Researcher: The target is an HTH cro/C1-type domain-containing protein from Shewanella, possibly just one domain of it: MSNDVLKNIESLESQLLDSLKQLNEVKSELNRSLYKAKYQSLYEISNTAELGKLLSEFRAKERIEVSDIALHSDASRGTITRVLDDPKGTSIATVISVVEALGGKLCIVK

The starting nanobody, numbered sequentially rather than by an antibody scheme, is: DVQLVESGGGLVQPGGSLRLSCAASESIIHIKYLAWYRQGPGEQRELVAVIDSEGRTNYADSVKGRFTISRDNAKNMVYLLMSNLRPEDTAVYYCNRSAAGPWGQGTQVTVSS

Modeller: All structures and binding effects here are computational predictions, not measurements.

Researcher: What does Tyr33→Lys do in the binder's CDR1?

Modeller: It is predicted to bind far better and becomes the working design. The tyrosine lies against the target's His72 and Ser97. Lysine still touches His72 and adds a hydrogen bond to its backbone. Next door, binder Lys32 gains a salt bridge with target Glu100, although binder Asn58 loses a hydrogen bond to target Leu71's backbone. A flexible, charged hydrogen-bond donor seems to suit this spot better than a ring.

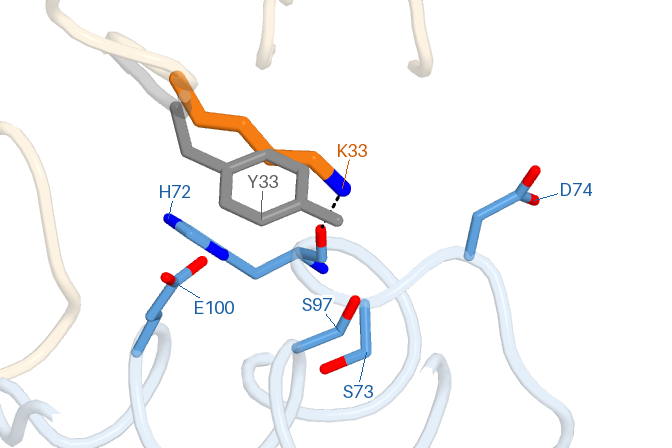
Tyr33→Lys, with the old side chain in gray, the new one in orange, and target residues including His72, Ser97 and Glu100 in blue. These views use one predicted model apiece and draw its polar contacts as dashes; only those that persist from model to model count as bonds in the text.

Researcher: What about Asn58→Lys in CDR2 with Gly101→Tyr in CDR3?

Modeller: Predicted affinity falls sharply. In the working design, Asn58 touches target Leu71 and hydrogen-bonds to Asp74, while Gly101's backbone bonds to target Glu62. The mutant has no reliable placement on the target, so contacts cannot explain the loss or assign it to either mutation.

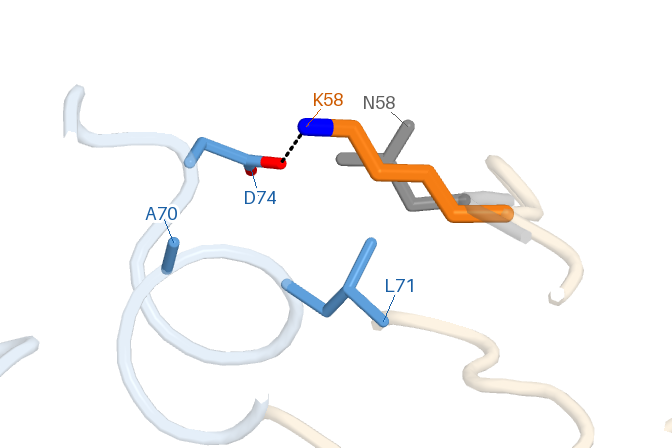
Asn58→Lys, shown with target Ala70, Leu71 and Asp74.

Researcher: And Asn58→Tyr with Ala99→Gly in CDR3?

Modeller: That design underperforms badly in silico. Tyr58 keeps the contact with target Leu71 but loses the bond to Asp74. Ala99 rests on target Ile64 and forms a backbone-to-backbone hydrogen bond with target Ala101; glycine only grazes them. The binder shifts, its Lys33 trading target His72's backbone for Leu71 and Asp74, and its Lys32 leaving target Glu100. Either mutation could be responsible.

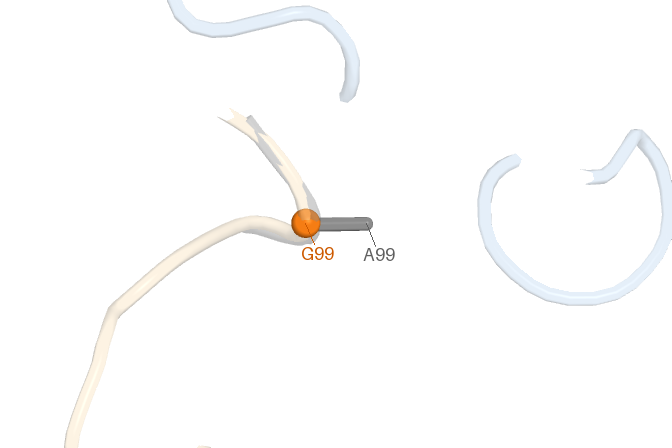
Ala99→Gly, with the old binder laid onto the new pose and no target residue near enough to draw.

Researcher: How do Asn58→Arg and Ala99→Leu fare together?

Modeller: The pair is predicted to bind better, and both are carried forward. Arg58 replaces the hydrogen bond to target Asp74 with a salt bridge and also bonds to the backbones of Leu71 and His72. Leu99 keeps alanine's backbone bond and extends its packing from target Ile64 to Asp68, Ile69, His72 and Ala101. Charge pairing and fuller hydrophobic contact are both plausible benefits, but this design cannot separate them.

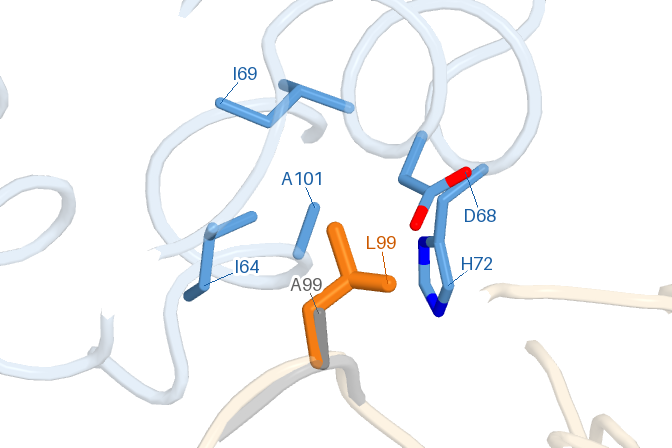
Ala99→Leu, with the old binder laid onto the new pose, beside target Ile64, Asp68, Ile69, His72 and Ala101.

Researcher: What happens with Lys33→Leu?

Modeller: It is expected to be a much weaker binder. Leucine still leans on target His72, but its side chain cannot make lysine's hydrogen bond to the backbone there. Together with the original tyrosine, this suggests that packing alone is not enough at position 33.

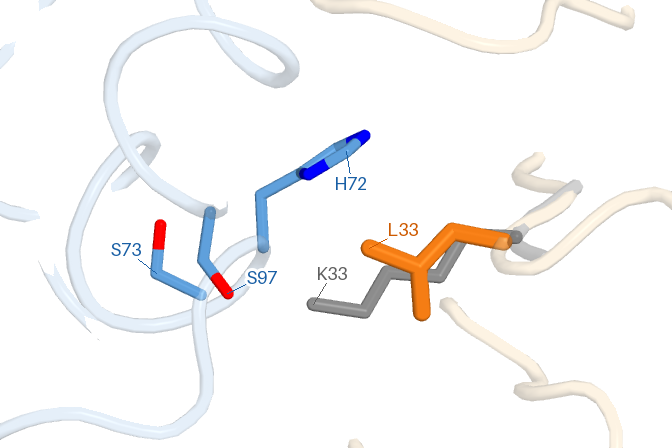
Lys33→Leu, shown with target His72, Ser73 and Ser97.

Researcher: And Ser98→Thr, in CDR3?

Modeller: Predicted affinity is essentially unchanged, so serine stays. It only brushes the target's His72, Glu100, Ala101 and Gly103. Threonine, one methyl group larger, settles against Gly103 with no evident benefit.

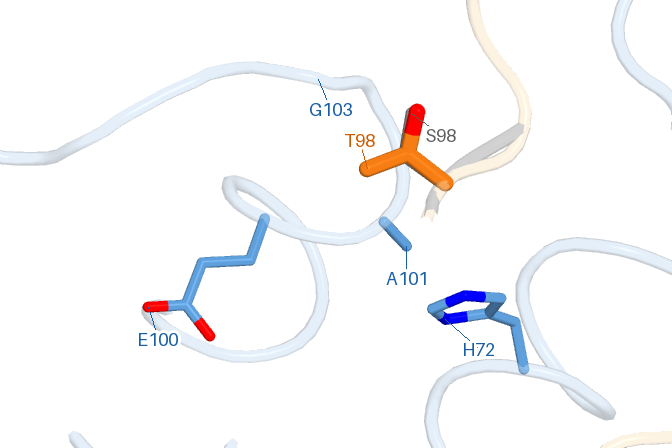
Ser98→Thr, shown with target His72, Glu100, Ala101 and Gly103.

Researcher: Further along that loop, what does Pro102→Gly do?

Modeller: The design is predicted to bind worse. Proline rests against the target's Arg32 and Tyr35, whereas glycine makes no lasting contact. Losing the ring probably costs both packing surface and loop stiffness.

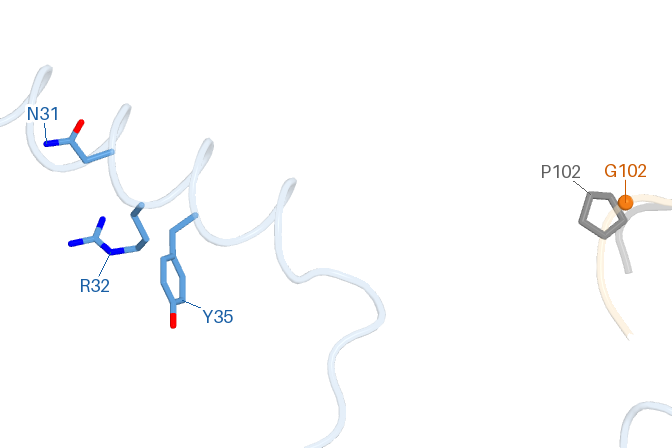
Pro102→Gly, shown with target Asn31, Arg32 and Tyr35.

Researcher: What about Arg58→Glu with Pro102→Phe?

Modeller: Predicted affinity drops steeply. Glu58 touches target Leu71, but it gives up arginine's hydrogen bonds and salt bridge and puts a negative charge near the negative Asp74. Phe102 fails to keep proline's contacts with target Arg32 and Tyr35. Both look unfavorable, and their shares are unknown.

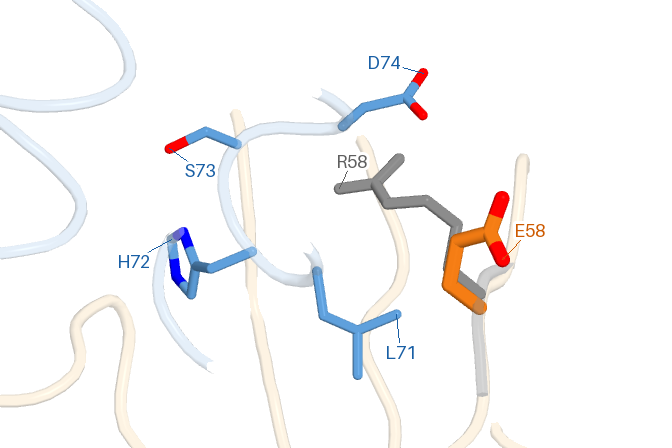
Arg58→Glu, shown with target Leu71, His72, Ser73 and Asp74.

Researcher: And Lys33→Gln with Arg58→Trp?

Modeller: This design underperforms by a wide margin in silico. Gln33 preserves lysine's packing and hydrogen bond at target His72, but Trp58 only lies against Leu71, without arginine's polar bonds. Binder Lys32 also loses its salt bridge, and framework Leu47 its backbone bond to target Asp68. Removing two positive charges near an acidic surface may matter, though neither mutation is isolated.

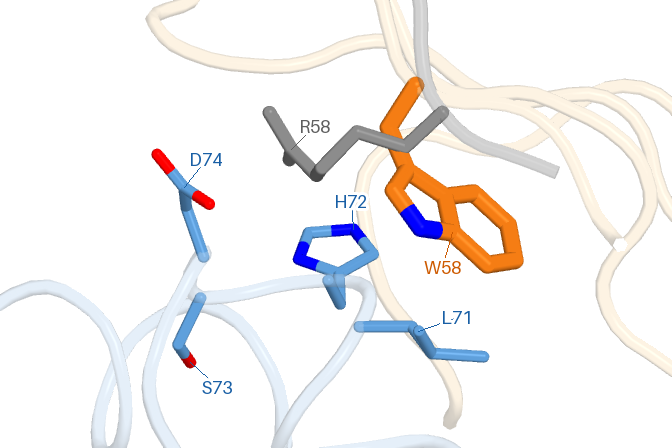
Arg58→Trp, shown with target Leu71, His72, Ser73 and Asp74.

Researcher: How does Leu99→Ile compare?

Modeller: It is expected to be a weaker binder. Isoleucine touches the same target residues, Ile64, Asp68, Ile69, His72 and Ala101, and keeps the backbone bond, so the contacts don't explain the loss. Branching closer to the backbone may fit less comfortably.

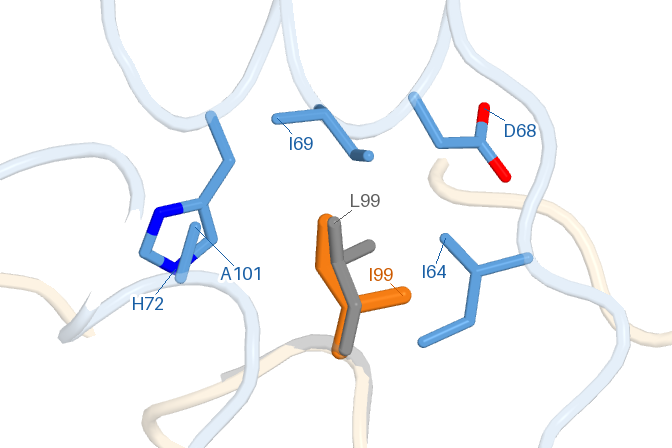
Leu99→Ile, shown with target Ile64, Asp68, Ile69, His72 and Ala101.

Researcher: What does Arg97→Gln do in CDR3?

Modeller: It performs about the same in silico, and arginine is retained. Both residues hydrogen-bond to target His72 through their own backbone, which probably explains why the side chain matters little.

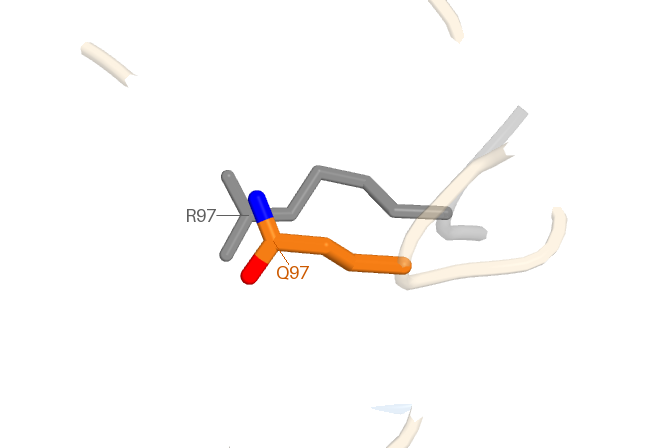
Arg97→Gln, with no target residue near enough to draw.

Researcher: And Gly101→Leu?

Modeller: Predicted affinity falls. Glycine here only skims the target's Tyr35 and Glu62. Leu101 presses on Glu62 and bonds to it through its backbone, but binder Ala100 loses its own contact with that glutamate. The new contacts may simply come at the neighbor's expense.

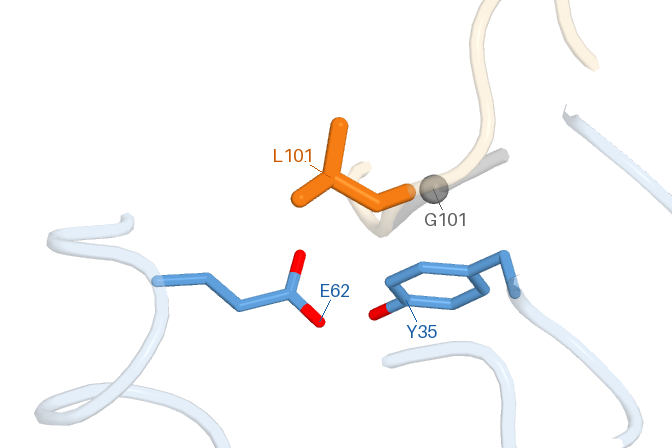
Gly101→Leu, shown with target Tyr35 and Glu62.

Researcher: What about Ala100→Trp with Gly101→Pro?

Modeller: The pair outperforms the working design in silico and replaces it. Ala100 touches only target Glu62, whereas tryptophan spreads across the target's Tyr39, Phe58, Glu62, Ile64, Leu102 and Gly103, a largely hydrophobic patch suited to a broad ring. Pro101 rests on Glu62 and may stiffen the loop, while binder Leu99 loses contact with target His72. The tryptophan's packing is an appealing explanation, but neither mutation appears alone.

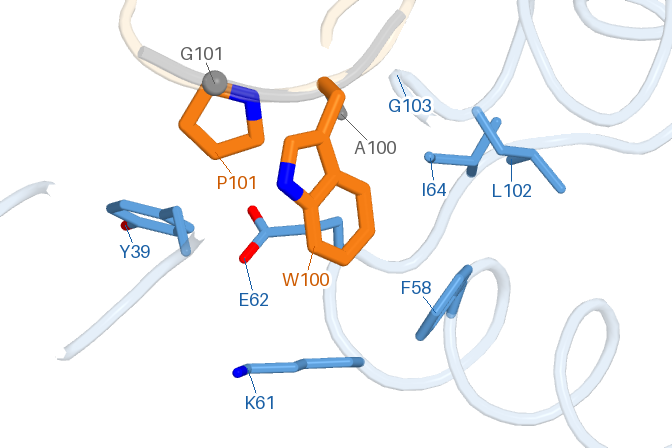
Ala100→Trp and Gly101→Pro, with target residues including Tyr39, Phe58, Glu62, Ile64 and Leu102.

Researcher: How about Lys32→Thr in CDR1 with Leu99→Gly?

Modeller: That is predicted to bind far worse. Threonine cannot form Lys32's salt bridge with target Glu100, and glycine lacks the side chain Leu99 sets against target Ile64, Asp68, Ile69 and Ala101. No dependable pose emerges, so either loss or both could be the cause.

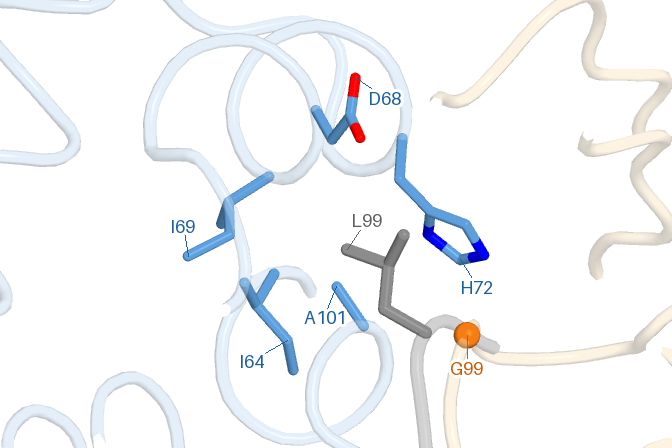
Leu99→Gly, with the variant laid onto the earlier design's pose, beside target Ile64, Asp68, Ile69, His72 and Ala101.

Researcher: And Val50→Glu in CDR2 with Ser98→Leu?

Modeller: A much weaker binder is expected. Val50 lies at the fringe of target Leu71 and His72, and Ser98 now sits against target Ala101. The mutant's position on the target is too uncertain to read contacts from. Added negative charge near an acidic surface, or crowding at 98, are only guesses.

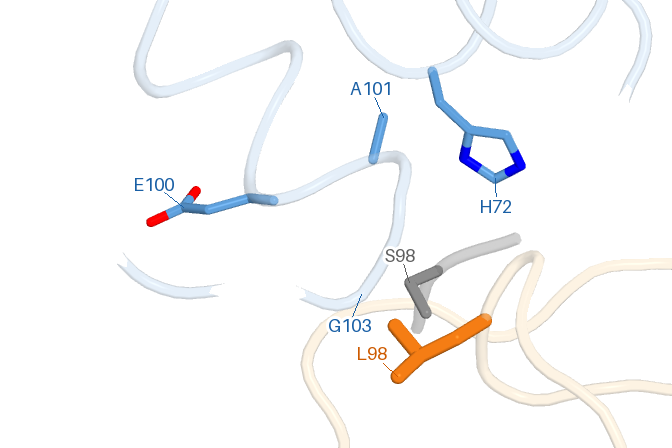
Ser98→Leu, shown with target His72, Glu100, Ala101 and Gly103.

Researcher: What do Ser98→Gly and Pro102→Ala do?

Modeller: They underperform severely in silico. Both shrink side chains that touch the target, Ser98 at Ala101 and Pro102 at Tyr35, and no trustworthy complex is predicted. Both could also loosen CDR3, but I cannot divide the loss between them.

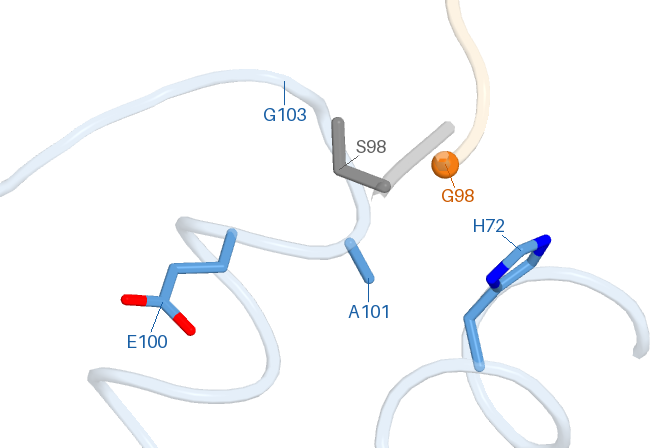
Ser98→Gly, shown with target His72, Glu100, Ala101 and Gly103.

Researcher: What happens with Leu99→Trp?

Modeller: Predicted affinity falls a long way. Tryptophan keeps the backbone bond and touches target Ile64 and Asp68, but loses leucine's packing on Ile69 and Ala101. Binder Trp100 comes away from target Glu62 and Leu102, and Pro101 from Glu62. A new contact between framework Gln44 and target Arg63 does not compensate. The ring seems too bulky for this site and probably unseats its neighbors.

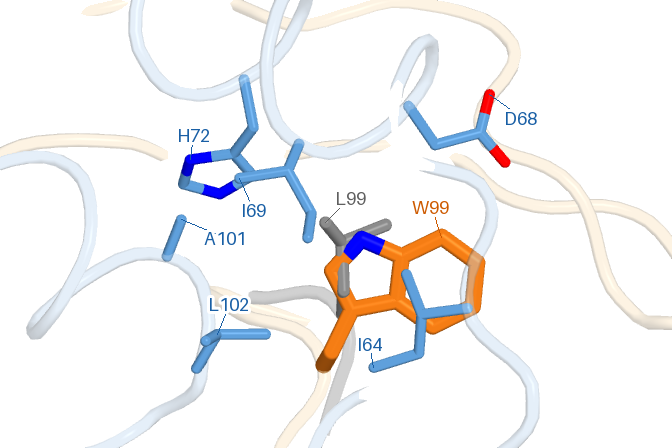
Leu99→Trp, with target residues including Ile64, Asp68, Ile69, Ala101 and Leu102.

Researcher: And Ser98→Met?

Modeller: It is predicted to bind worse. Methionine contacts target Gly103 in place of Ala101. Binder Leu99 regains target His72, but Lys32 loses its packing on target Glu100. Since threonine is tolerated, the longer side chain may be disturbing its surroundings.

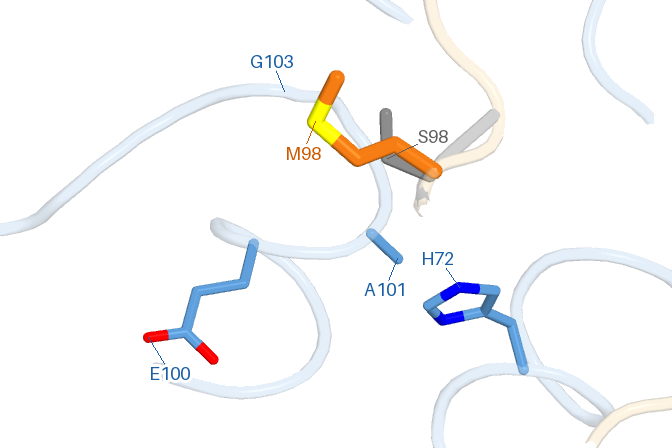
Ser98→Met, shown with target His72, Glu100, Ala101 and Gly103.

Researcher: What does the reversion Arg58→Asn do?

Modeller: Predicted affinity holds about level, so arginine stays. Asparagine gives up the salt bridge and the bonds to the target's backbone, yet touches Leu71 and hydrogen-bonds to Asp74. The charge therefore seems dispensable, which suggests that Leu99 supplies much of the earlier joint gain, although the background has changed since.

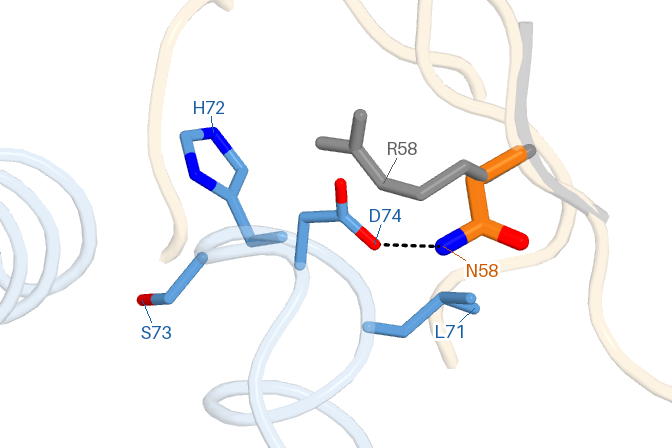
Arg58→Asn, shown with target Leu71, His72, Ser73 and Asp74.

Researcher: Which design is best overall?

Modeller: The one carrying Tyr33→Lys, Asn58→Arg, Ala99→Leu, Ala100→Trp and Gly101→Pro. It is predicted to bind far better than the start, with a confidently modelled interface: DVQLVESGGGLVQPGGSLRLSCAASESIIHIKKLAWYRQGPGEQRELVAVIDSEGRTRYADSVKGRFTISRDNAKNMVYLLMSNLRPEDTAVYYCNRSLWPPWGQGTQVTVSS

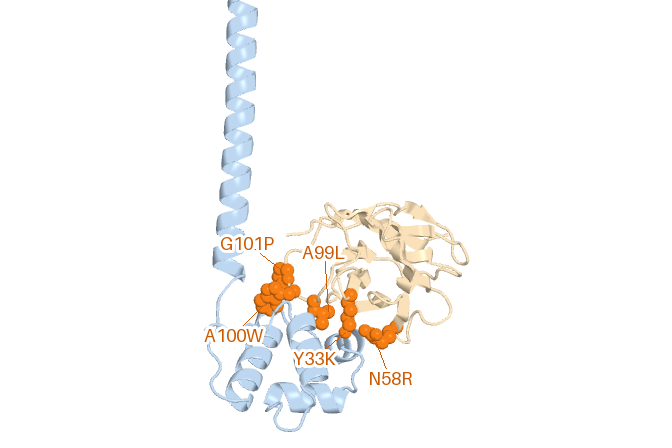
The whole final complex, with the target in pale blue, the binder in pale orange and the side chains that differ from the start as orange spheres.

Researcher: So what does this target want from a binder?

Modeller: The predictions favor polar contacts around target His72 alongside closely fitted packing from CDR3. On the polar side, they favor lysine at binder position 33, bonding to His72's backbone, with Lys32 pairing with target Glu100. At 58, arginine and asparagine serve about equally, both reaching target Asp74. Framework Leu47 supports this region against target Asp68, Leu71 and His72.

In CDR3, they favor leucine at 99 against target Ile64, Ile69 and Ala101, and Trp100 together with Pro101, the tryptophan covering the patch around target Tyr39, Phe58 and Leu102. Proline suits 102, beside target Tyr35, and a small serine or threonine suits 98. Position 97 acts through its backbone and tolerates glutamine.

They disfavor tyrosine or leucine at 33, methionine at 98, isoleucine or tryptophan at 99, leucine at 101 and glycine at 102. Glutamate at 50 or 58, aromatic rings at 58 and glycine at 98 or 99 also look risky, though that evidence comes only from paired mutations.